The target is an AlpA family transcriptional regulator from Eubacteriales, or possibly one domain of it.

Target sequence: MKKSIYTSYDELPLLLNVKQLADLLGVSDSSVYELIQEDGFPSLRIGKRIVIPKEELRVWISARTKEVQ

Its site combines helical surface, around L24 and L25 and from K54 to V68, with loops at both ends of the chain. The binder is a nanobody, numbered sequentially rather than by an antibody scheme. Every structure and binding outcome here is computed, and none is measured.

Starting nanobody, our first working design: QVQLVESGGGSVQAGGSLRLSCAASGSTSNVNAYGWFRQAPGKEREGVAALLVVFGIPYYANSVKGRFTVSLDNAKNTVYLQMNSLKPEDTALYYCAAATPFRLNLLDPSAYDYWGQGTQVTVSA

Predicted complex (target, then binder):
């Protein structure tokens, strides 16, 4: 079973890579790549690498889950 | 595996308050969300409140917004539901639930993998 290595917001790195985000959410890397394609998802490209700022991730998740509820 | 044990239920007059507790044990570092659900006689189980653990983001059913507060004490692995301004319509068996993968539909029972046995809340007029 996949498990999260983060227990609080402050423990998150300022920028998460795809694997760190997958671990945080308890989903596969491929699920994260699909998530990144959603409109407004806060990813950045640094060369060929994708990183996700935790501050913008929190805002996006809060807004997206509010819409779904 | 995650085990959940609810406590703090009881009887109270309308307008009163209760605080429910949910002690989580086992592989709790894997939990991404906790939820509170309730089921009244003759009704389907409904979502009441939920908390995204790492982000600390709470969600509430419209019927309880402004009256109920969900919180987590990480040190004790205990989730709380503070229930204020209770109404007879809040009478139900209250369940704690935990989800290990991230899911968006946090007030839907289908989002949750582990369930407690429930604690009864009775609100008299």

## Position 59

Q: Y59, in the binder's CDR2, hydrogen-bonds to target T65 and rests against T65 and Q69. How would binding shift with Y59F?

A: It is predicted to weaken, and the mutant has no reliable pose. Phenylalanine lacks the hydroxyl, so losing that polar contact may be the cause.

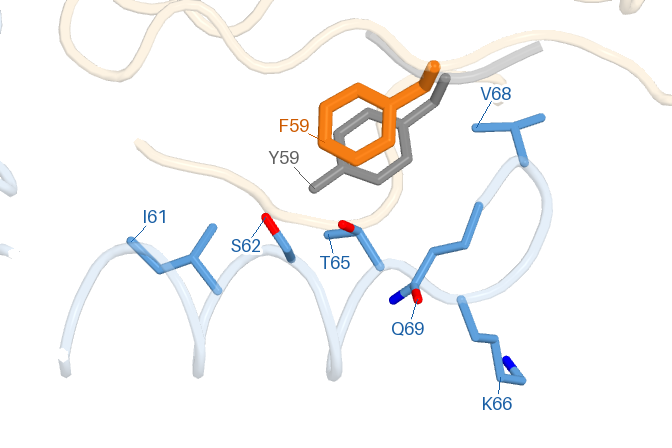
Y59F near target T65 and Q69, with the old side chain gray, the new one orange and target residues blue. The close-ups each come from a single predicted structure, whose polar contacts are dashed; a bond that most other predictions lack is treated as absent in the text.

## Positions 101 and 109

Q: In CDR3, P101 grazes target L25 and G26, while P109 makes no lasting contact. P101L with P109A: keep or toss?

A: Toss; predicted binding worsens, with no dependable pose. Removing prolines may loosen the loop, but neither replacement can be blamed individually.

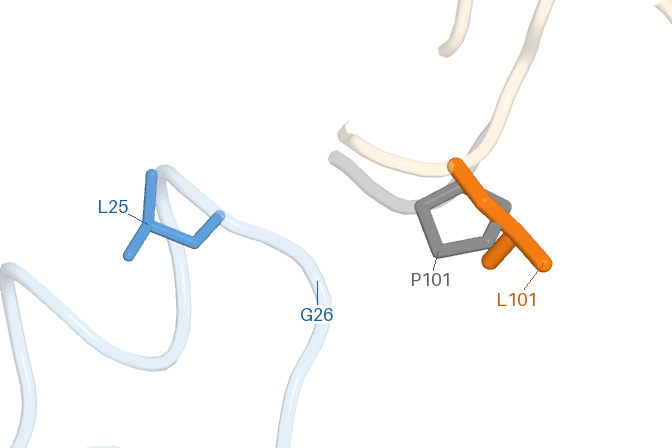
P101L beside target L25 and G26.

## Position 55

Q: F55 in CDR2 nestles among target Y9, L24, L57, R58 and I61, and its backbone hydrogen-bonds to R58. Would F55Y make binding worse or better?

A: Worse, by prediction, and the pose is uncertain. A hydroxyl may be hard to accommodate in this largely hydrophobic pocket.

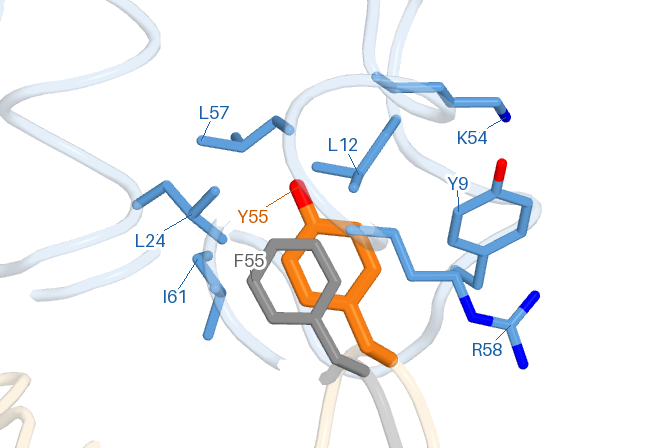
F55Y among target Y9, L24, L57, R58 and I61.

## Position 101

Q: What would you expect from P101R, at the proline that brushes target L25 and G26?

A: Expect weaker binding, likely. No trustworthy pose emerges, so contacts cannot tell us why.

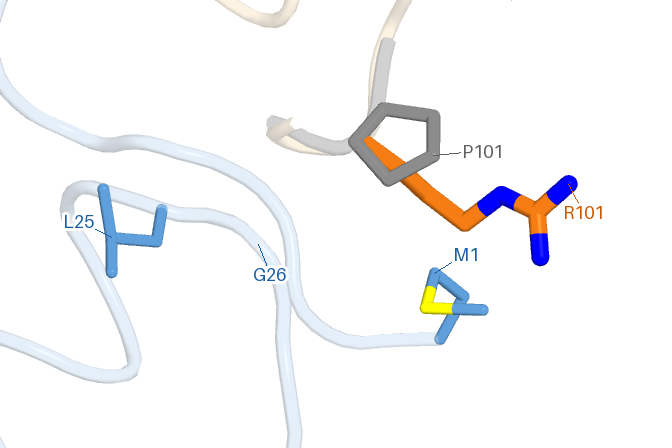
P101R near target M1, L25 and G26.

## Positions 57 and 106

Q: I57 in CDR2 leans on target S62, and the backbone of L106 in CDR3 hydrogen-bonds to target Q69. Does the I57N, L106S mutant lose or gain affinity?

A: It loses predicted affinity and has no clear pose. Both replacements trade hydrophobic side chains for polar ones, and either could be responsible.

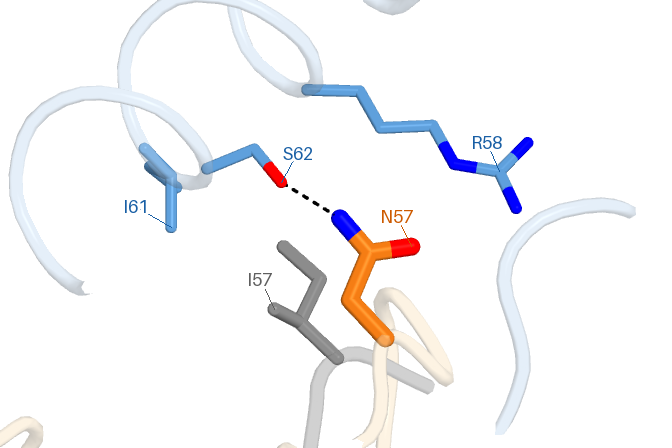
I57N beside target R58, I61 and S62.

## Positions 30 and 54

Q: N30 in CDR1 touches target K3. V54 in CDR2 sits against target T7, S8, L12 and L24, with a backbone-to-backbone hydrogen bond to Y9. How would binding respond to N30D with V54F?

A: It would likely weaken, and the model cannot place the binder confidently. A rigid ring may crowd the valine's space, though the new charge could also matter.

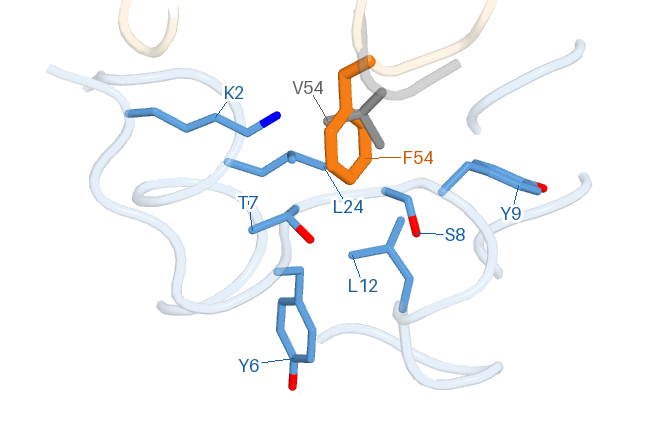
V54F among target T7, S8, Y9, L12 and L24.

## Positions 102 and 104

Q: In CDR3, F102 lies against target L25 and I61, its backbone bonded to that of L25. L104 meets target R64, T65 and V68, its backbone bonded to Q69. F102L with L104R: keep or toss?

A: Toss; modelled binding worsens, without a credible pose. Shrinking the ring may cost packing, and arginine may be repelled by target R64, but this mutant cannot separate the two.

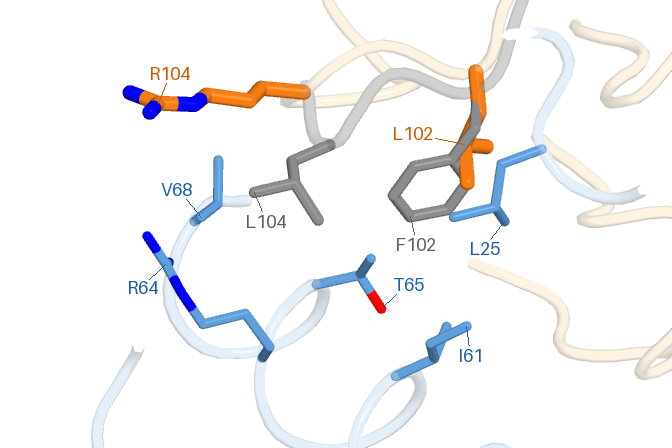
F102L and L104R overlaid on the earlier pose, near target L25, I61, R64, T65 and V68.

## Position 55 again

Q: F55 occupies the pocket lined by target Y9, L24, L57, R58 and I61. Would F55L make this a worse binder or a better one?

A: Worse, the model says, with no settled pose. Since both leucine and tyrosine fall short, the pocket probably wants phenylalanine's shape as well as its hydrophobicity.

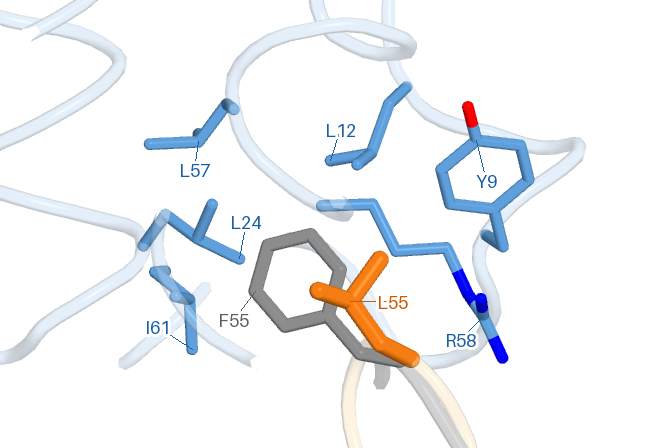
F55L overlaid on the earlier pose, among target Y9, L24, L57, R58 and I61.

## Position 101 again

Q: What would you expect if P101, at the fringe of target L25 and G26, took the replacement P101F?

A: Expect weaker binding, likely, again with an uncertain pose. Every mutant lacking this proline has fared worse so far, so it may steady the loop in this design.

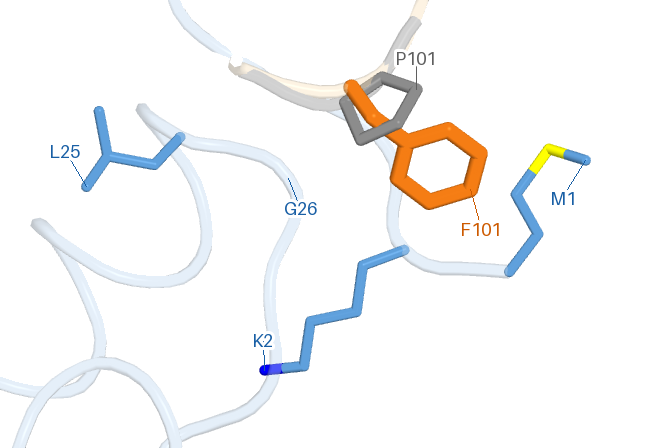
P101F near target M1, K2, L25 and G26.

## Position 32

Q: N32 in CDR1 only just reaches target L24, L25 and G26. Does N32R lose or gain affinity?

A: It gains a great deal of predicted affinity and becomes the working design. R32 lies against target S4, L25 and G26 and hydrogen-bonds to the backbone of D23 and L24. Carbonyls exposed at a helix end suit a long, positive hydrogen-bond donor, which probably explains the gain. Elsewhere, binder L107 settles against target Q69, while binder L104 leaves target T65.

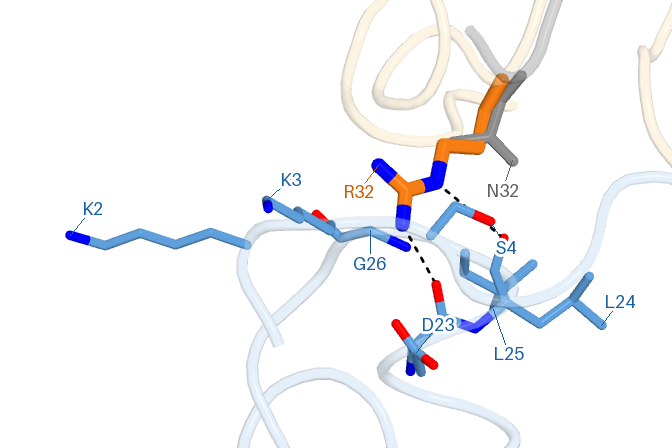
N32R beside target S4, D23, L24, L25 and G26.

## Positions 55 and 100

Q: F55 still fills its pocket between target Y9, L24, L57, R58 and I61, and T100 in CDR3 skims target L25 and G26. How would binding shift with F55H and T100L?

A: It is predicted to weaken sharply, leaving no reliable pose. A polar histidine in that pocket is a plausible culprit, given the other results at 55, but T100L may contribute.

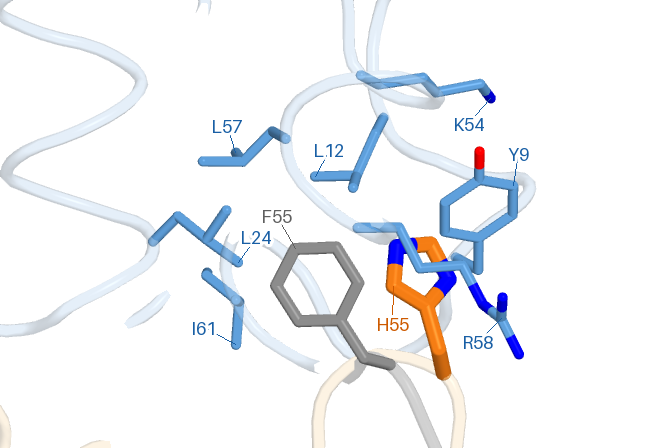
F55H overlaid on the earlier pose, among target Y9, L24, L57, R58 and I61.

## Positions 102 and 105

Q: F102 now contacts target L25, I61 and T65, while N105 in CDR3 hardly meets target V68 and Q69. F102L with N105D: keep or toss?

A: Toss; computed binding worsens. L102 keeps its packing and backbone bond with L25 but loses I61 and T65. Binder D105 rests on target V68, and binder L104 reaches target W60. Leucine's shorter reach may be the problem, though the aspartate is not ruled out.

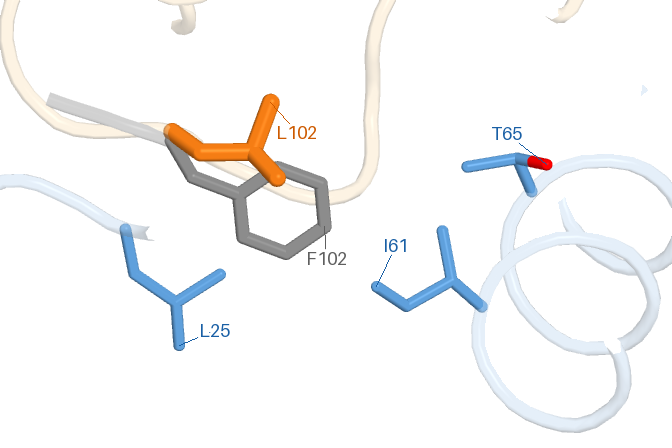
F102L near target L25, I61 and T65.

## Position 101 alongside R32

Q: With R32 in place, P101 lightly touches target L25, G26 and V27. Would P101R now make binding worse or better?

A: Neither, by prediction, so the working design stays. R101 rests on target G26, while binder S29 meets target K3 and binder N105 meets target V68. This replacement did worse earlier; perhaps R32 now anchors the binder well enough to make the proline dispensable.

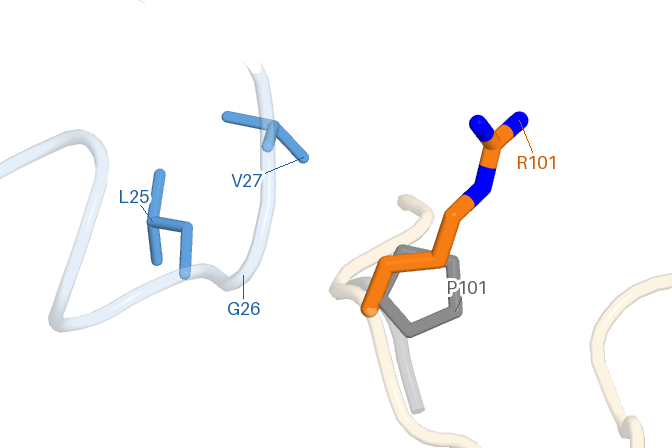
P101R beside target L25, G26 and V27.

## Positions 101 and 104

Q: P101 skirts target L25, G26 and V27, and L104 lies on target R64 and V68. What would you expect from P101R with L104F?

A: Expect stronger binding, probably; both replacements enter the working design. R101 again rests on G26. F104 keeps R64, V68 and the backbone bond to Q69, and adds target L35, W60 and T65. Because P101R alone changed little, the larger ring reaching this hydrophobic patch probably supplies the gain, although L104F is not tested alone.

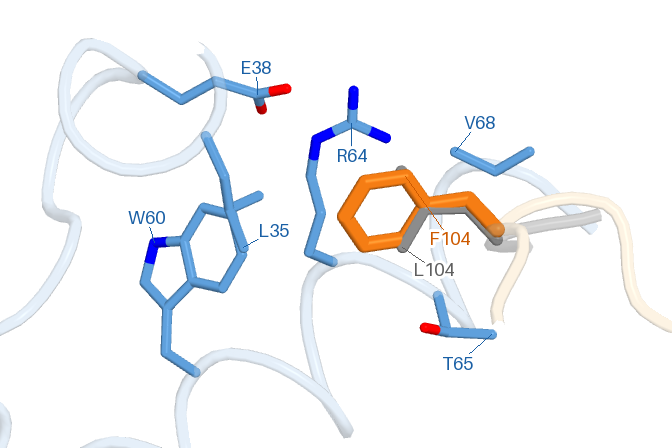
L104F among target L35, W60, R64, T65 and V68.

## Position 33

Q: A33 in CDR1 has no persistent contact with the target. Does A33S lose or gain affinity?

A: Predicted affinity stays about level, and the replacement is not adopted. Serine makes no lasting contact either, so its hydroxyl presumably has nothing to offer the interface.

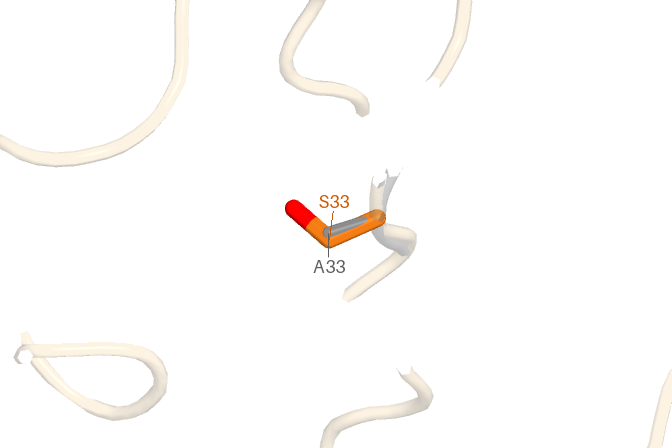
A33S, with no target residue close enough to draw.

## Position 99

Q: A99 in CDR3 also stands clear of the target. How would binding shift with A99V?

A: It would probably not shift, and we retain alanine. V99 remains out of contact. Binder N74 gains a hydrogen bond to the backbone of target T7 while binder R32 loses its packing on target G26, changes that may offset each other.

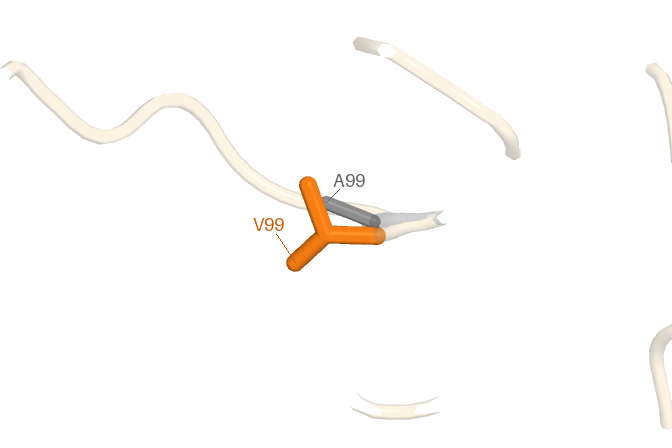
A99V, with no target residue near enough to show.

## Position 102

Q: F102 spans target L25 and I61, its backbone bonded to L25. F102L on its own: keep or toss?

A: Toss; predicted binding worsens. Leucine holds on to L25 but loses I61, which suggests that the ring is needed to bridge the two. New contacts from binder S29, N30 and F55 to target S4, K3 and L12, respectively, do not compensate.

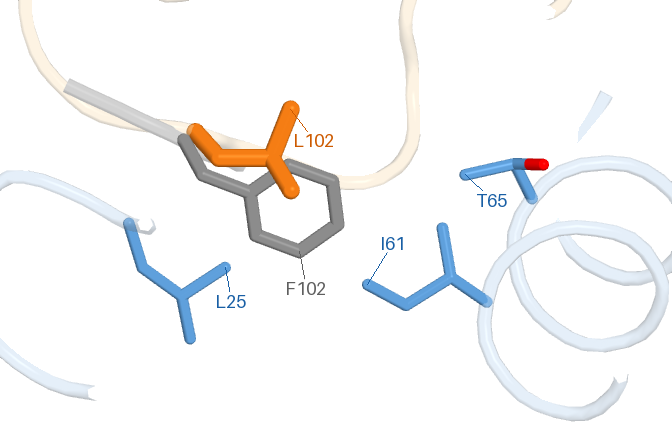
F102L beside target L25, I61 and T65.

## Position 54

Q: V54 contacts target Y6, T7, S8, L12 and L24 and shares a backbone hydrogen bond with Y9. Would V54M make binding worse or better?

A: Neither, in the model, so valine stays. M54 packs against Y9 but gives up that hydrogen bond and L12, and binder R32 loses a bond to the backbone of target K2. Methionine's flexibility may let it fit where a rigid ring might not.

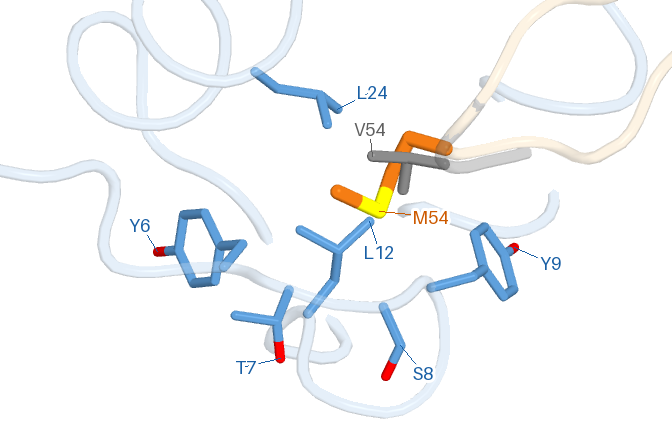
V54M among target Y6, T7, S8, Y9, L12 and L24.

## Position 29

Q: S29 in CDR1 makes only glancing contact with target K3 and S4. What would you expect from S29W?

A: Expect roughly unchanged binding; the working design stands. W29 lies against K3, but an exposed lysine near the chain's end probably offers the ring little burial.

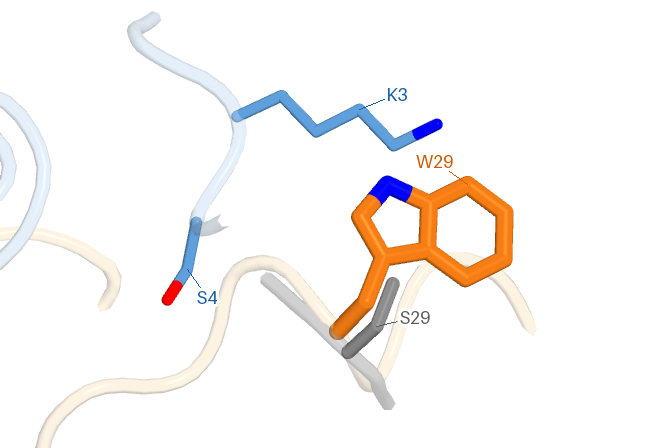
S29W beside target K3 and S4.

## What the target wants

The best design carries N32R, P101R and L104F. It is predicted to bind far better than the start, with moderate confidence in its interface.

Final sequence: QVQLVESGGGSVQAGGSLRLSCAASGSTSNVRAYGWFRQAPGKEREGVAALLVVFGIPYYANSVKGRFTVSLDNAKNTVYLQMNSLKPEDTALYYCAAATRFRFNLLDPSAYDYWGQGTQVTVSA

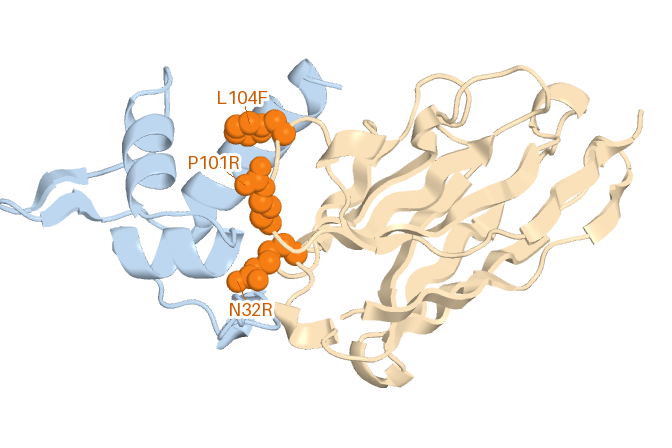
The final complex, target pale blue and binder pale orange, with side chains that differ from the start as orange spheres.

The predictions favor arginine at binder position 32, donating hydrogen bonds to the target backbone at K2 and D23. They favor phenylalanine at 55 in the pocket of target Y9, L24, L57 and I61, at 102 across target L25 and I61, and probably at 104 against target L35 and W60.

Around these anchors, binder position 54 accepts valine or methionine, Y59 is best left as tyrosine against target T65, and the backbones of binder 104, 106 and 107 hold target Q69. Position 101 tolerates arginine once R32 is present, while the replacements tried at 29, 33 and 99 bring no predicted benefit.

The predictions argue against tyrosine or leucine at 55 and leucine at 102. Histidine at 55, phenylalanine at 54, arginine at 104 and polar residues at 57 and 106 are also suspect, though each is seen only in a paired replacement.